Mutations in a nanobody against a DUF5753 domain-containing protein

The target was the DUF5753 domain-containing protein from Actinosynnema sp. ALI-1.44.

Target sequence: MVLRKRNPLHIHTLIDEAALRRIIGTRAVMVDQLDHLVEMAKMANVTIQVLPLDLCTPGPYSGTMILLSYPESDEPDSAYVESMAGGETIGDDAVVATLSNVWEDIAAAAPSPQKSIKAIKAIRGEHAGR

Starting nanobody, numbered sequentially along the chain: QVQLVESGGGSVQAGGSLRLSCAASGSTDNILVSGWFRQAPGKEREGVAALGWSGDDTYYADSVKGRFTVSLDNAKNTVYLQMNSLKPEDTALYYCAAKYIPVGKFLRAKSYRYWGQGTQVTVSA

Structure prediction before any mutation:
Amino acid sequence: MVLRKRNPLHIHTLIDEAALRRIIGTRAVMVDQLDHLVEMAKMANVTIQVLPLDLCTPGPYSGTMILLSYPESDEPDSAYVESMAGGETIGDDAVVATLSNVWEDIAAAAPSPQKSIKAIKAIRGEHAGR
Amino acid sequence: QVQLVESGGGSVQAGGSLRLSCAASGSTDNILVSGWFRQAPGKEREGVAALGWSGDDTYYADSVKGRFTVSLDNAKNTVYLQMNSLKPEDTALYYCAAKYIPVGKFLRAKSYRYWGQGTQVTVSA
């Protein structure tokens, strides 16, 4: 039997610029983390956008938000949001639809994925040079 | 704030071809998915084709597979729908739509927030 190709999960991630600049651990750890983000962004099913410090943040979260879908499947979309109180996975269709609408507006206003990767590389360079 | 403008609609006899264009302006750097939809009088808007801007992934409704081709000219921020072997049942107002996230169901109208005003395609028997 020939191996069947599955549609991969599509992932969209919004990352606050502050999270890229805040040093957690050492600067070497930050460099490794930012290099990992750049590598993840090379995957066709992964999109990363950075929210600049001067962009209005959506609601109570300013960290990382992730939307997940299988676009050619009936499987429900889901969202993951992280806060000081811990991460939360959201599967309720009405809530996910509302978040997706807000997400579309933020993604439209934020730097493009290509510009976001350039920003990550620049911040990585700042960590590495110190 | 993206603006989407469709063009290229018109009248053609069955078996003919048309090419629709959707020119995007404004906040175009962030567009990740474009979709083509159509609505005939008295019917609901239905997905026709969709295209990912970065991966060249394409999606088609079963009713148009093999006849329609979606493509992107990234330099012009323009998405095309090449429609071949047109049938009278392809008669509709055709809309383009854009998504800034690559999540959701790409042939479902509810997944899109940004829309053009549409261009009419009429196919005579």

All structures were predicted, and the binding outcomes were computed from them rather than measured.

The first mutant combined L32T in CDR1 with Y114F in CDR3. In the starting baseline, L32 rested against target T47 and Y114 hydrogen-bonded to target D105. Predicted binding was reduced. The complex could not be modelled reliably, but phenylalanine lacks tyrosine's hydroxyl and threonine offers less nonpolar surface than leucine, so either could have contributed.

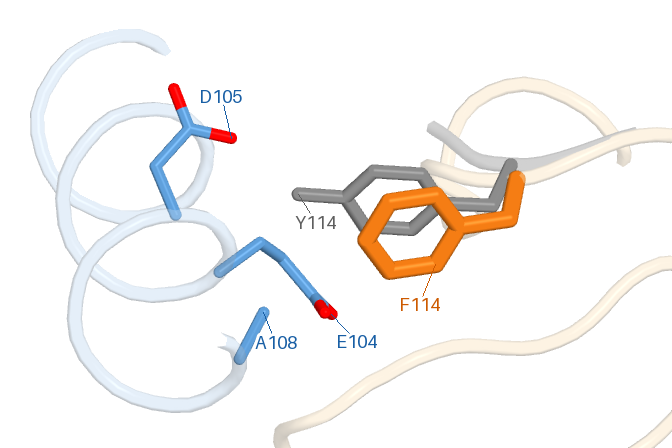
Y114F is overlaid on the baseline pose near target E104, D105 and A108, with the old side chain gray, the new one orange and target residues blue. The close-ups each come from a single predicted structure, whose polar contacts are dashed; the discussion ignores those that don't recur across predictions.

V103Y and R113N changed a valine lying against target L67 and S69 and an arginine salt-bridged to target D105. The pair was expected to hurt. No dependable pose emerged; crowding by the ring and loss of the charge pair were both plausible causes.

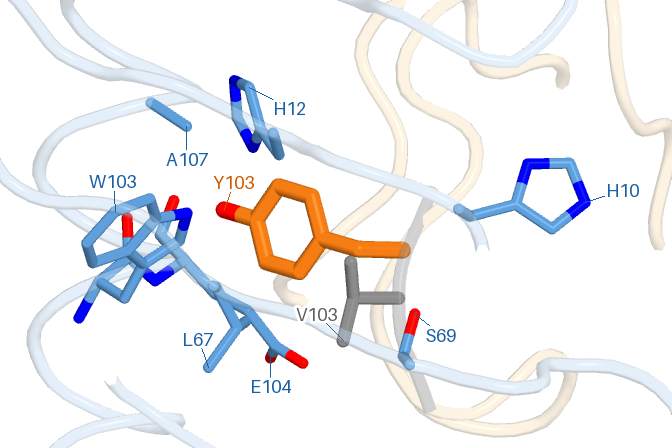
V103Y is shown with target H10, H12, L67 and S69.

I101R and R113Q replaced an isoleucine nestled among target H12, W103 and E104, along with the arginine paired with target D105. Predicted affinity decreased. The new contacts were uncertain, but the mutant put a charge at a largely nonpolar contact while removing one beside acidic residues.

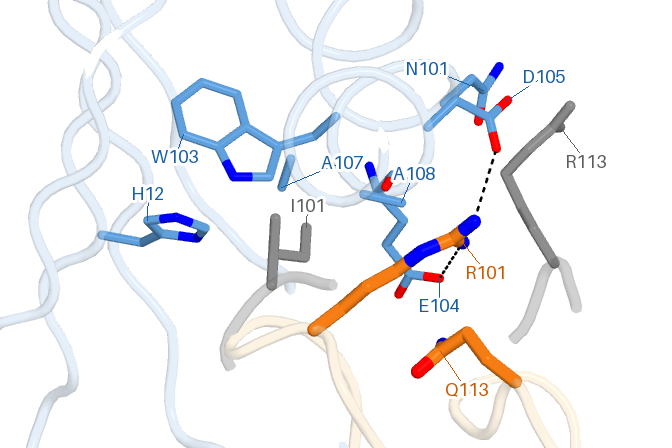
I101R and R113Q are shown with target H12, W103, E104 and D105.

Y100F was paired with G104D. Y100 lay over target A107 and A108 and bonded through its backbone to target E104, while the G104 backbone bonded to target S69. The predicted effect was negative, and the binding mode was unresolved. Those bonds did not need the tyrosine hydroxyl, so one guess was that aspartate fitted the loop poorly.

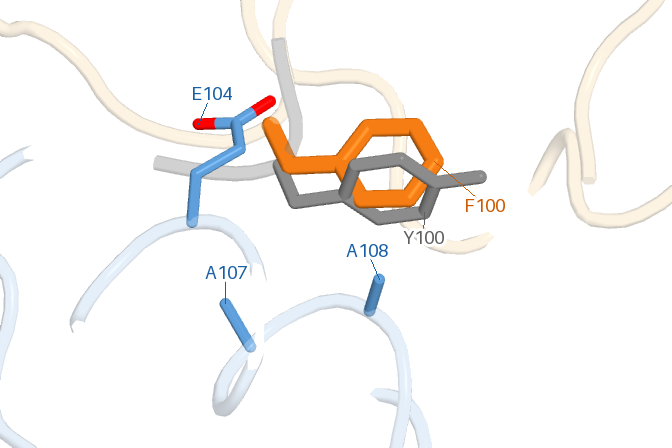
Y100F is shown with target E104, A107 and A108.

Y100Q, V103F and Y114D altered residues touching target A107 and A108, L67 and S69, and D105, respectively. They were expected to reduce affinity. Without a trustworthy structure the cause stayed open, although aspartate near target D105 could have been repelled.

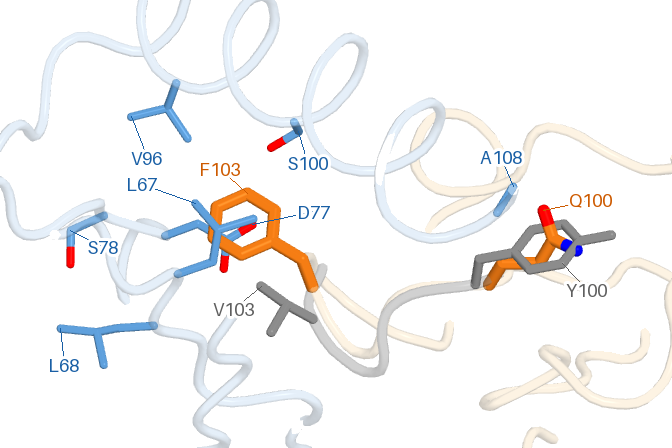
V103F and Y100Q are shown with target L67, D77, S100 and A108.

V103H and G104Y changed the valine against target L67 and the neighbouring glycine bonded to target S69. Predicted binding was reduced. The nanobody's placement was unclear; these larger side chains may have crowded the target strand.

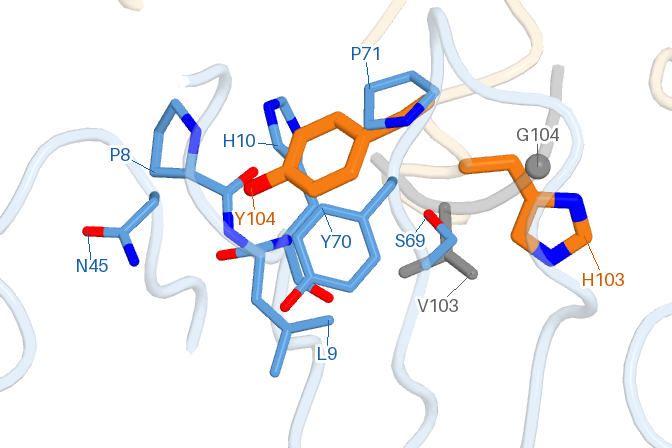
G104Y and V103H are overlaid on the baseline pose near target H10, S69, Y70 and P71.

L32F and Y100S, at the contacts with target T47 and with A107 and A108, came with K105M. K105 had formed a salt bridge to target D77 and hydrogen bonds to the target backbone at Y70, S73 and E75. Predicted affinity decreased, with no reliable pose. Methionine cannot replace those polar interactions, though the other mutations may also have mattered.

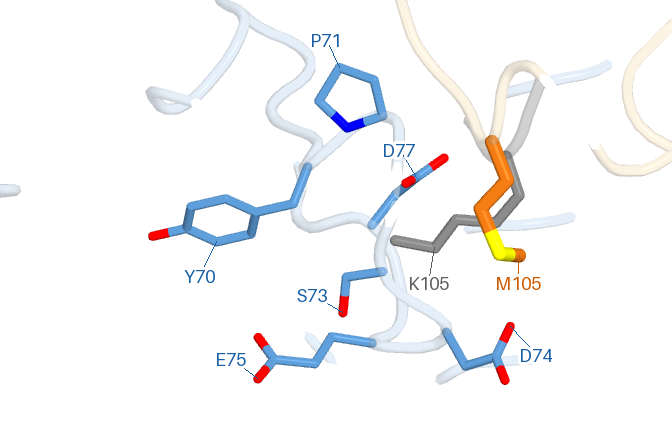
K105M is shown with target Y70, S73, E75 and D77.

D57E lengthened a CDR2 residue with no lasting target contact, and F106Y added a hydroxyl to a ring touching target H10 and P71. Predicted binding was improved, and both mutations entered the baseline. E57 hydrogen-bonded to target H10, Y106 stayed against target P71, and Y114 reached target A108, although G104 lost its bond to target S69 and K105 its salt bridge. Glutamate's longer reach may have helped, but neither mutation was tested alone.

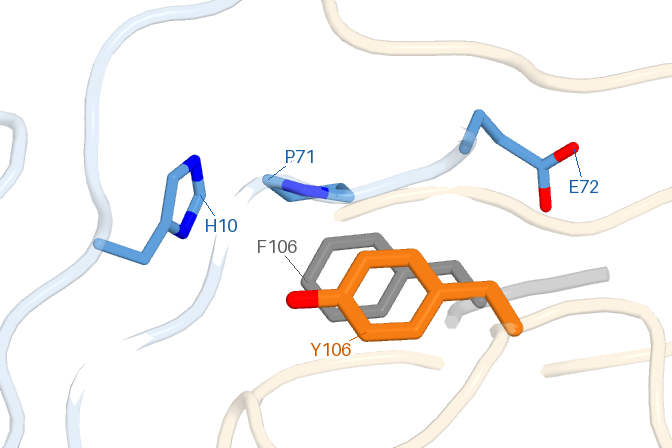
F106Y is shown with target H10, P71 and E72.

G52R, E57D and Y100L changed a glycine without a steady partner, the glutamate bonded to target H10, and the tyrosine over target A107 and A108. Predicted binding was essentially unchanged, so the baseline was kept. R52 hydrogen-bonded to target H10 and the A44 backbone, while D57 only grazed that histidine. L100 preserved the tyrosine's contacts, but K99 lost its salt bridge to target E104 and N30 lost some hydrogen bonds. Gains and losses may have cancelled.

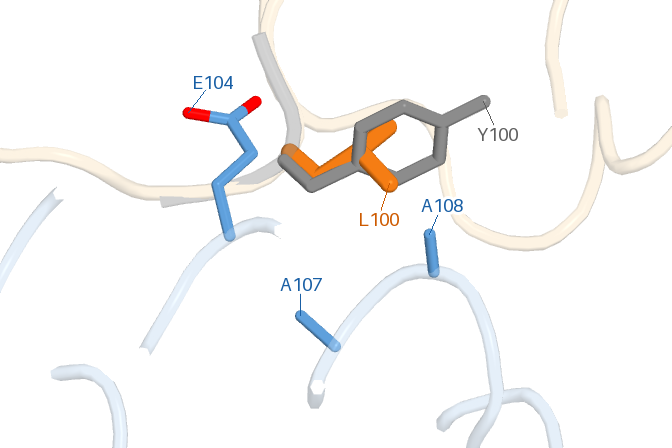
Y100L is shown with target E104, A107 and A108.

L32A, Y100L and V103G came next. In the baseline, L32 only brushed target T47, Y100 covered target A107 and A108, and V103 touched target L67, D77 and S100. Predicted affinity decreased sharply. No credible pose was available to explain this, though trimming several side chains at once may have removed too much packing and loosened CDR3.

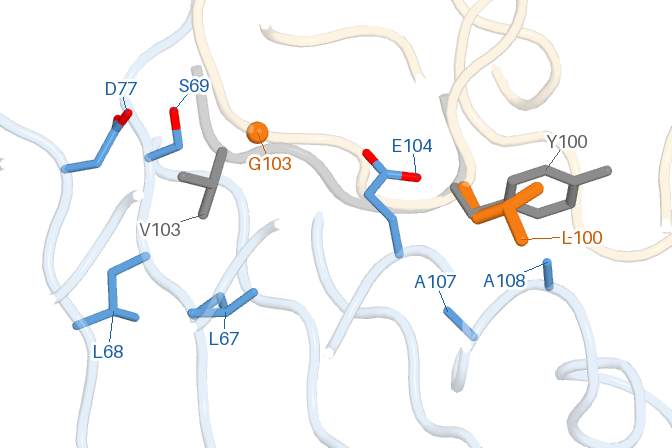
V103G and Y100L are overlaid on the baseline pose near target L67, D77, A107 and A108.

Y100N and V103G changed the same tyrosine and valine, together with P102L at a proline that touched target H10 and H12 and bonded through its backbone to target S69. The combination was expected to hurt. L102 retained the proline's contacts, but N100 lost target A107 and G103 made only glancing contact. K99 also lost its salt bridge, and Y114 let go of target D105 and A108. A looser fit along that helix was a possible cause.

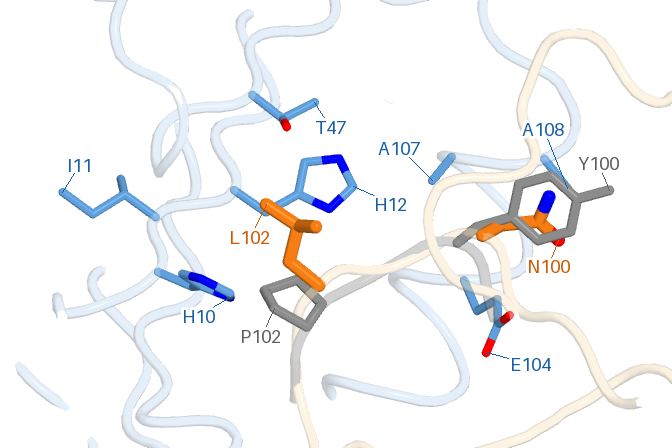
P102L and Y100N are shown with target H10, H12, E104 and A108.

I101V shortened a side chain set among target L67, S100, W103 and E104, and L107R replaced a leucine against target E72. The predicted effect was negative. The model was too uncertain to show whether arginine paired with the glutamate; valine may have underfilled the isoleucine's site.

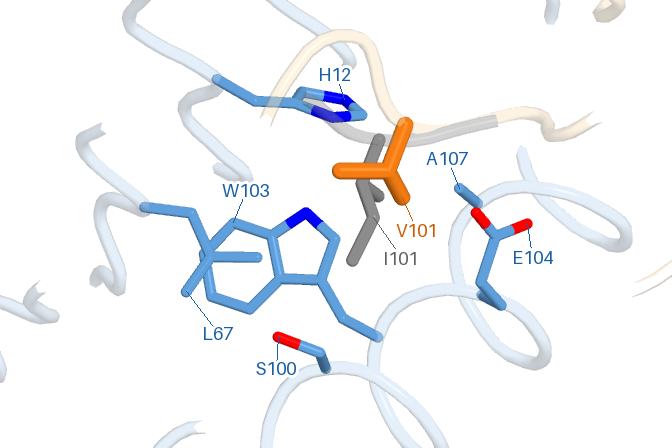
I101V is shown with target L67, S100, W103 and E104.

Y100G and Y114K replaced tyrosines that both touched target A108, the first also covering target A107 and the second bonding to target D105. They were expected to reduce affinity. G100 kept only the backbone bond to target E104, K114 found no stable partner, and N30 lost its bonds to target A107, A110 and S112. New contacts from P102 and V103 to target H10 apparently did not make up for the losses along the helix.

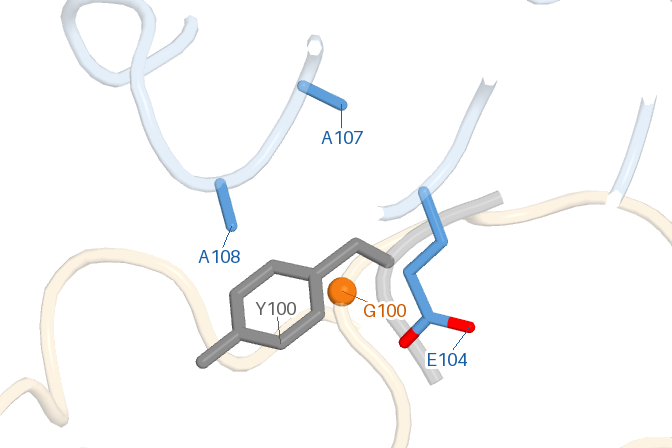
Y100G is shown with target E104, A107 and A108.

S54K, at a CDR2 serine with no persistent contact, was combined with P102L and V103G, at residues touching target H10 and H12 and target L67, D77 and S100, respectively. The mutant was expected to enhance affinity and became the baseline. K54 hydrogen-bonded to the target backbone at A41, M43 and V46, and L102 added a backbone bond to target H12, although K99 and Y114 lost their polar contacts. Lysine's ammonium group suits the exposed carbonyls at a helix end. Since P102L and V103G had fared poorly alongside Y100N, the difference probably lay in adding K54, keeping Y100, or both.

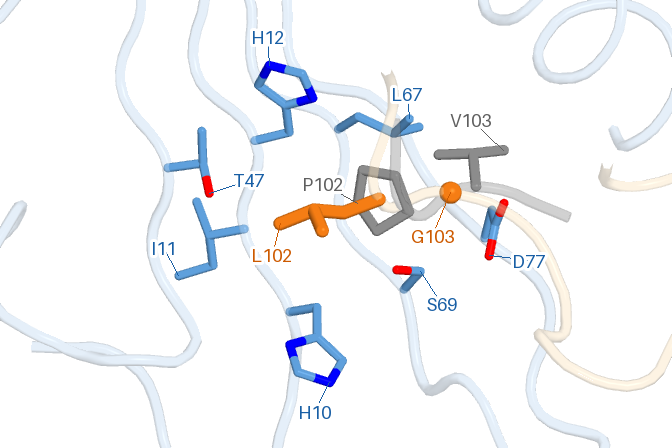
P102L and V103G are shown with target H10, H12, L67 and S69.

L32S replaced a leucine now lying against target H12 and T47, and G52L added a side chain where glycine had no regular contact. Predicted affinity increased, and both mutations were carried forward. L52 settled against target H10, while S32 scarcely reached the leucine's former partners. Y100 and I101 gained contact with target A107, and the I101 backbone bonded to target E104. The gain may have come from covering the histidine or from better seating of CDR3.

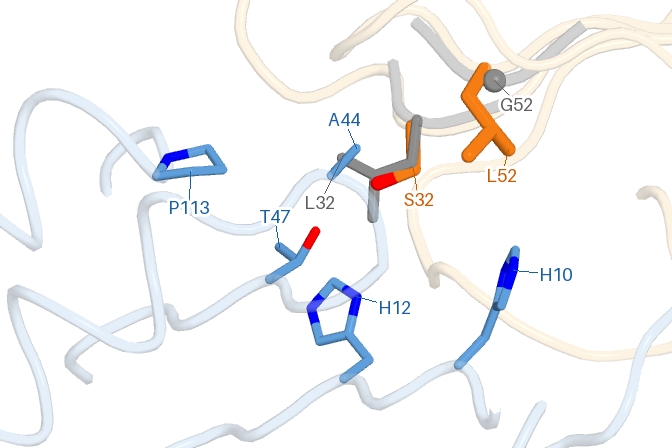
L32S and G52L are shown with target H10, H12 and T47.

S32L restored leucine where serine skimmed target H12 and T47, and A109P changed a CDR3 residue with no consistent contact. The predicted effect was about neutral, and neither was kept. L32 regained its packing and P109 found no partner, while the recent contacts of Y100 and I101 with target A107 disappeared. This suggested a trade between contacts, with little preference for serine or leucine at binder position 32.

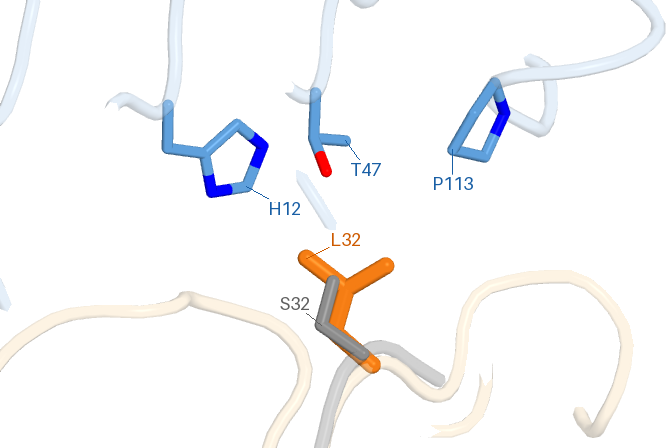
S32L is shown with target H12, T47 and P113.

D56G and A109P both changed residues without steady target contacts. Predicted binding was about unchanged, and the baseline stood. Neither new residue engaged the target, which probably explained the tolerance. L52 lost its contact with target H10, suggesting that this contact was not essential.

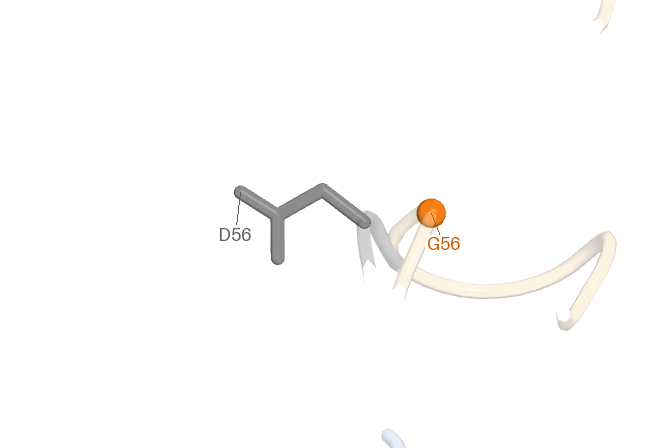
D56G is shown, with no target residue close enough to be drawn.

The best design carried L32S, G52L, S54K, D57E, P102L, V103G and F106Y. Its predicted binding was greatly improved over the start, although the modelled interface was only moderately confident.

Final sequence: QVQLVESGGGSVQAGGSLRLSCAASGSTDNISVSGWFRQAPGKEREGVAALLWKGDETYYADSVKGRFTVSLDNAKNTVYLQMNSLKPEDTALYYCAAKYILGGKYLRAKSYRYWGQGTQVTVSA

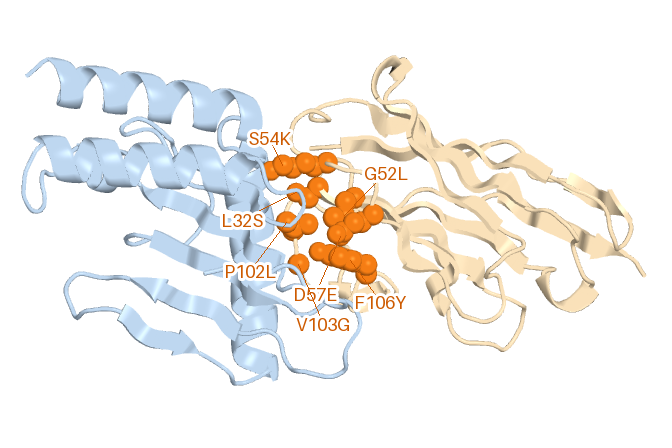
The final complex is shown with the target pale blue, the binder pale orange and the side chains that differ from the start as orange spheres.

Overall, the predictions favored an interface carried by CDR3, with a hydrophobic centre. Binder Y100 covered target A107 and A108, I101 sat among target H12, L67 and W103, and L102 lay against target H12 and T47. Glycine at binder position 104 bonded to target S69, and Y106 met target H10 and P71. Around this centre, basic side chains matched acidic ones: binder K99, K105, R108 and R113 paired with target E104, D77, D74 and D105, respectively. Outside CDR3, the models favored hydrogen-bond donors facing exposed backbone, with N30 at target A107, A110 and S112 and K54 at target A41, M43 and V46.

The predictions disfavored mutants with small or polar replacements for binder Y100, a shorter or charged residue at 101, rings at 103, side chains at 104, or loss of the charge at 105 or 113 or the tyrosine at 114. Glycine at binder position 103 depended on its accompanying mutations, while positions 56 and 109 appeared tolerant. Every mutant carried more than one mutation, so these preferences remained inferences from combinations.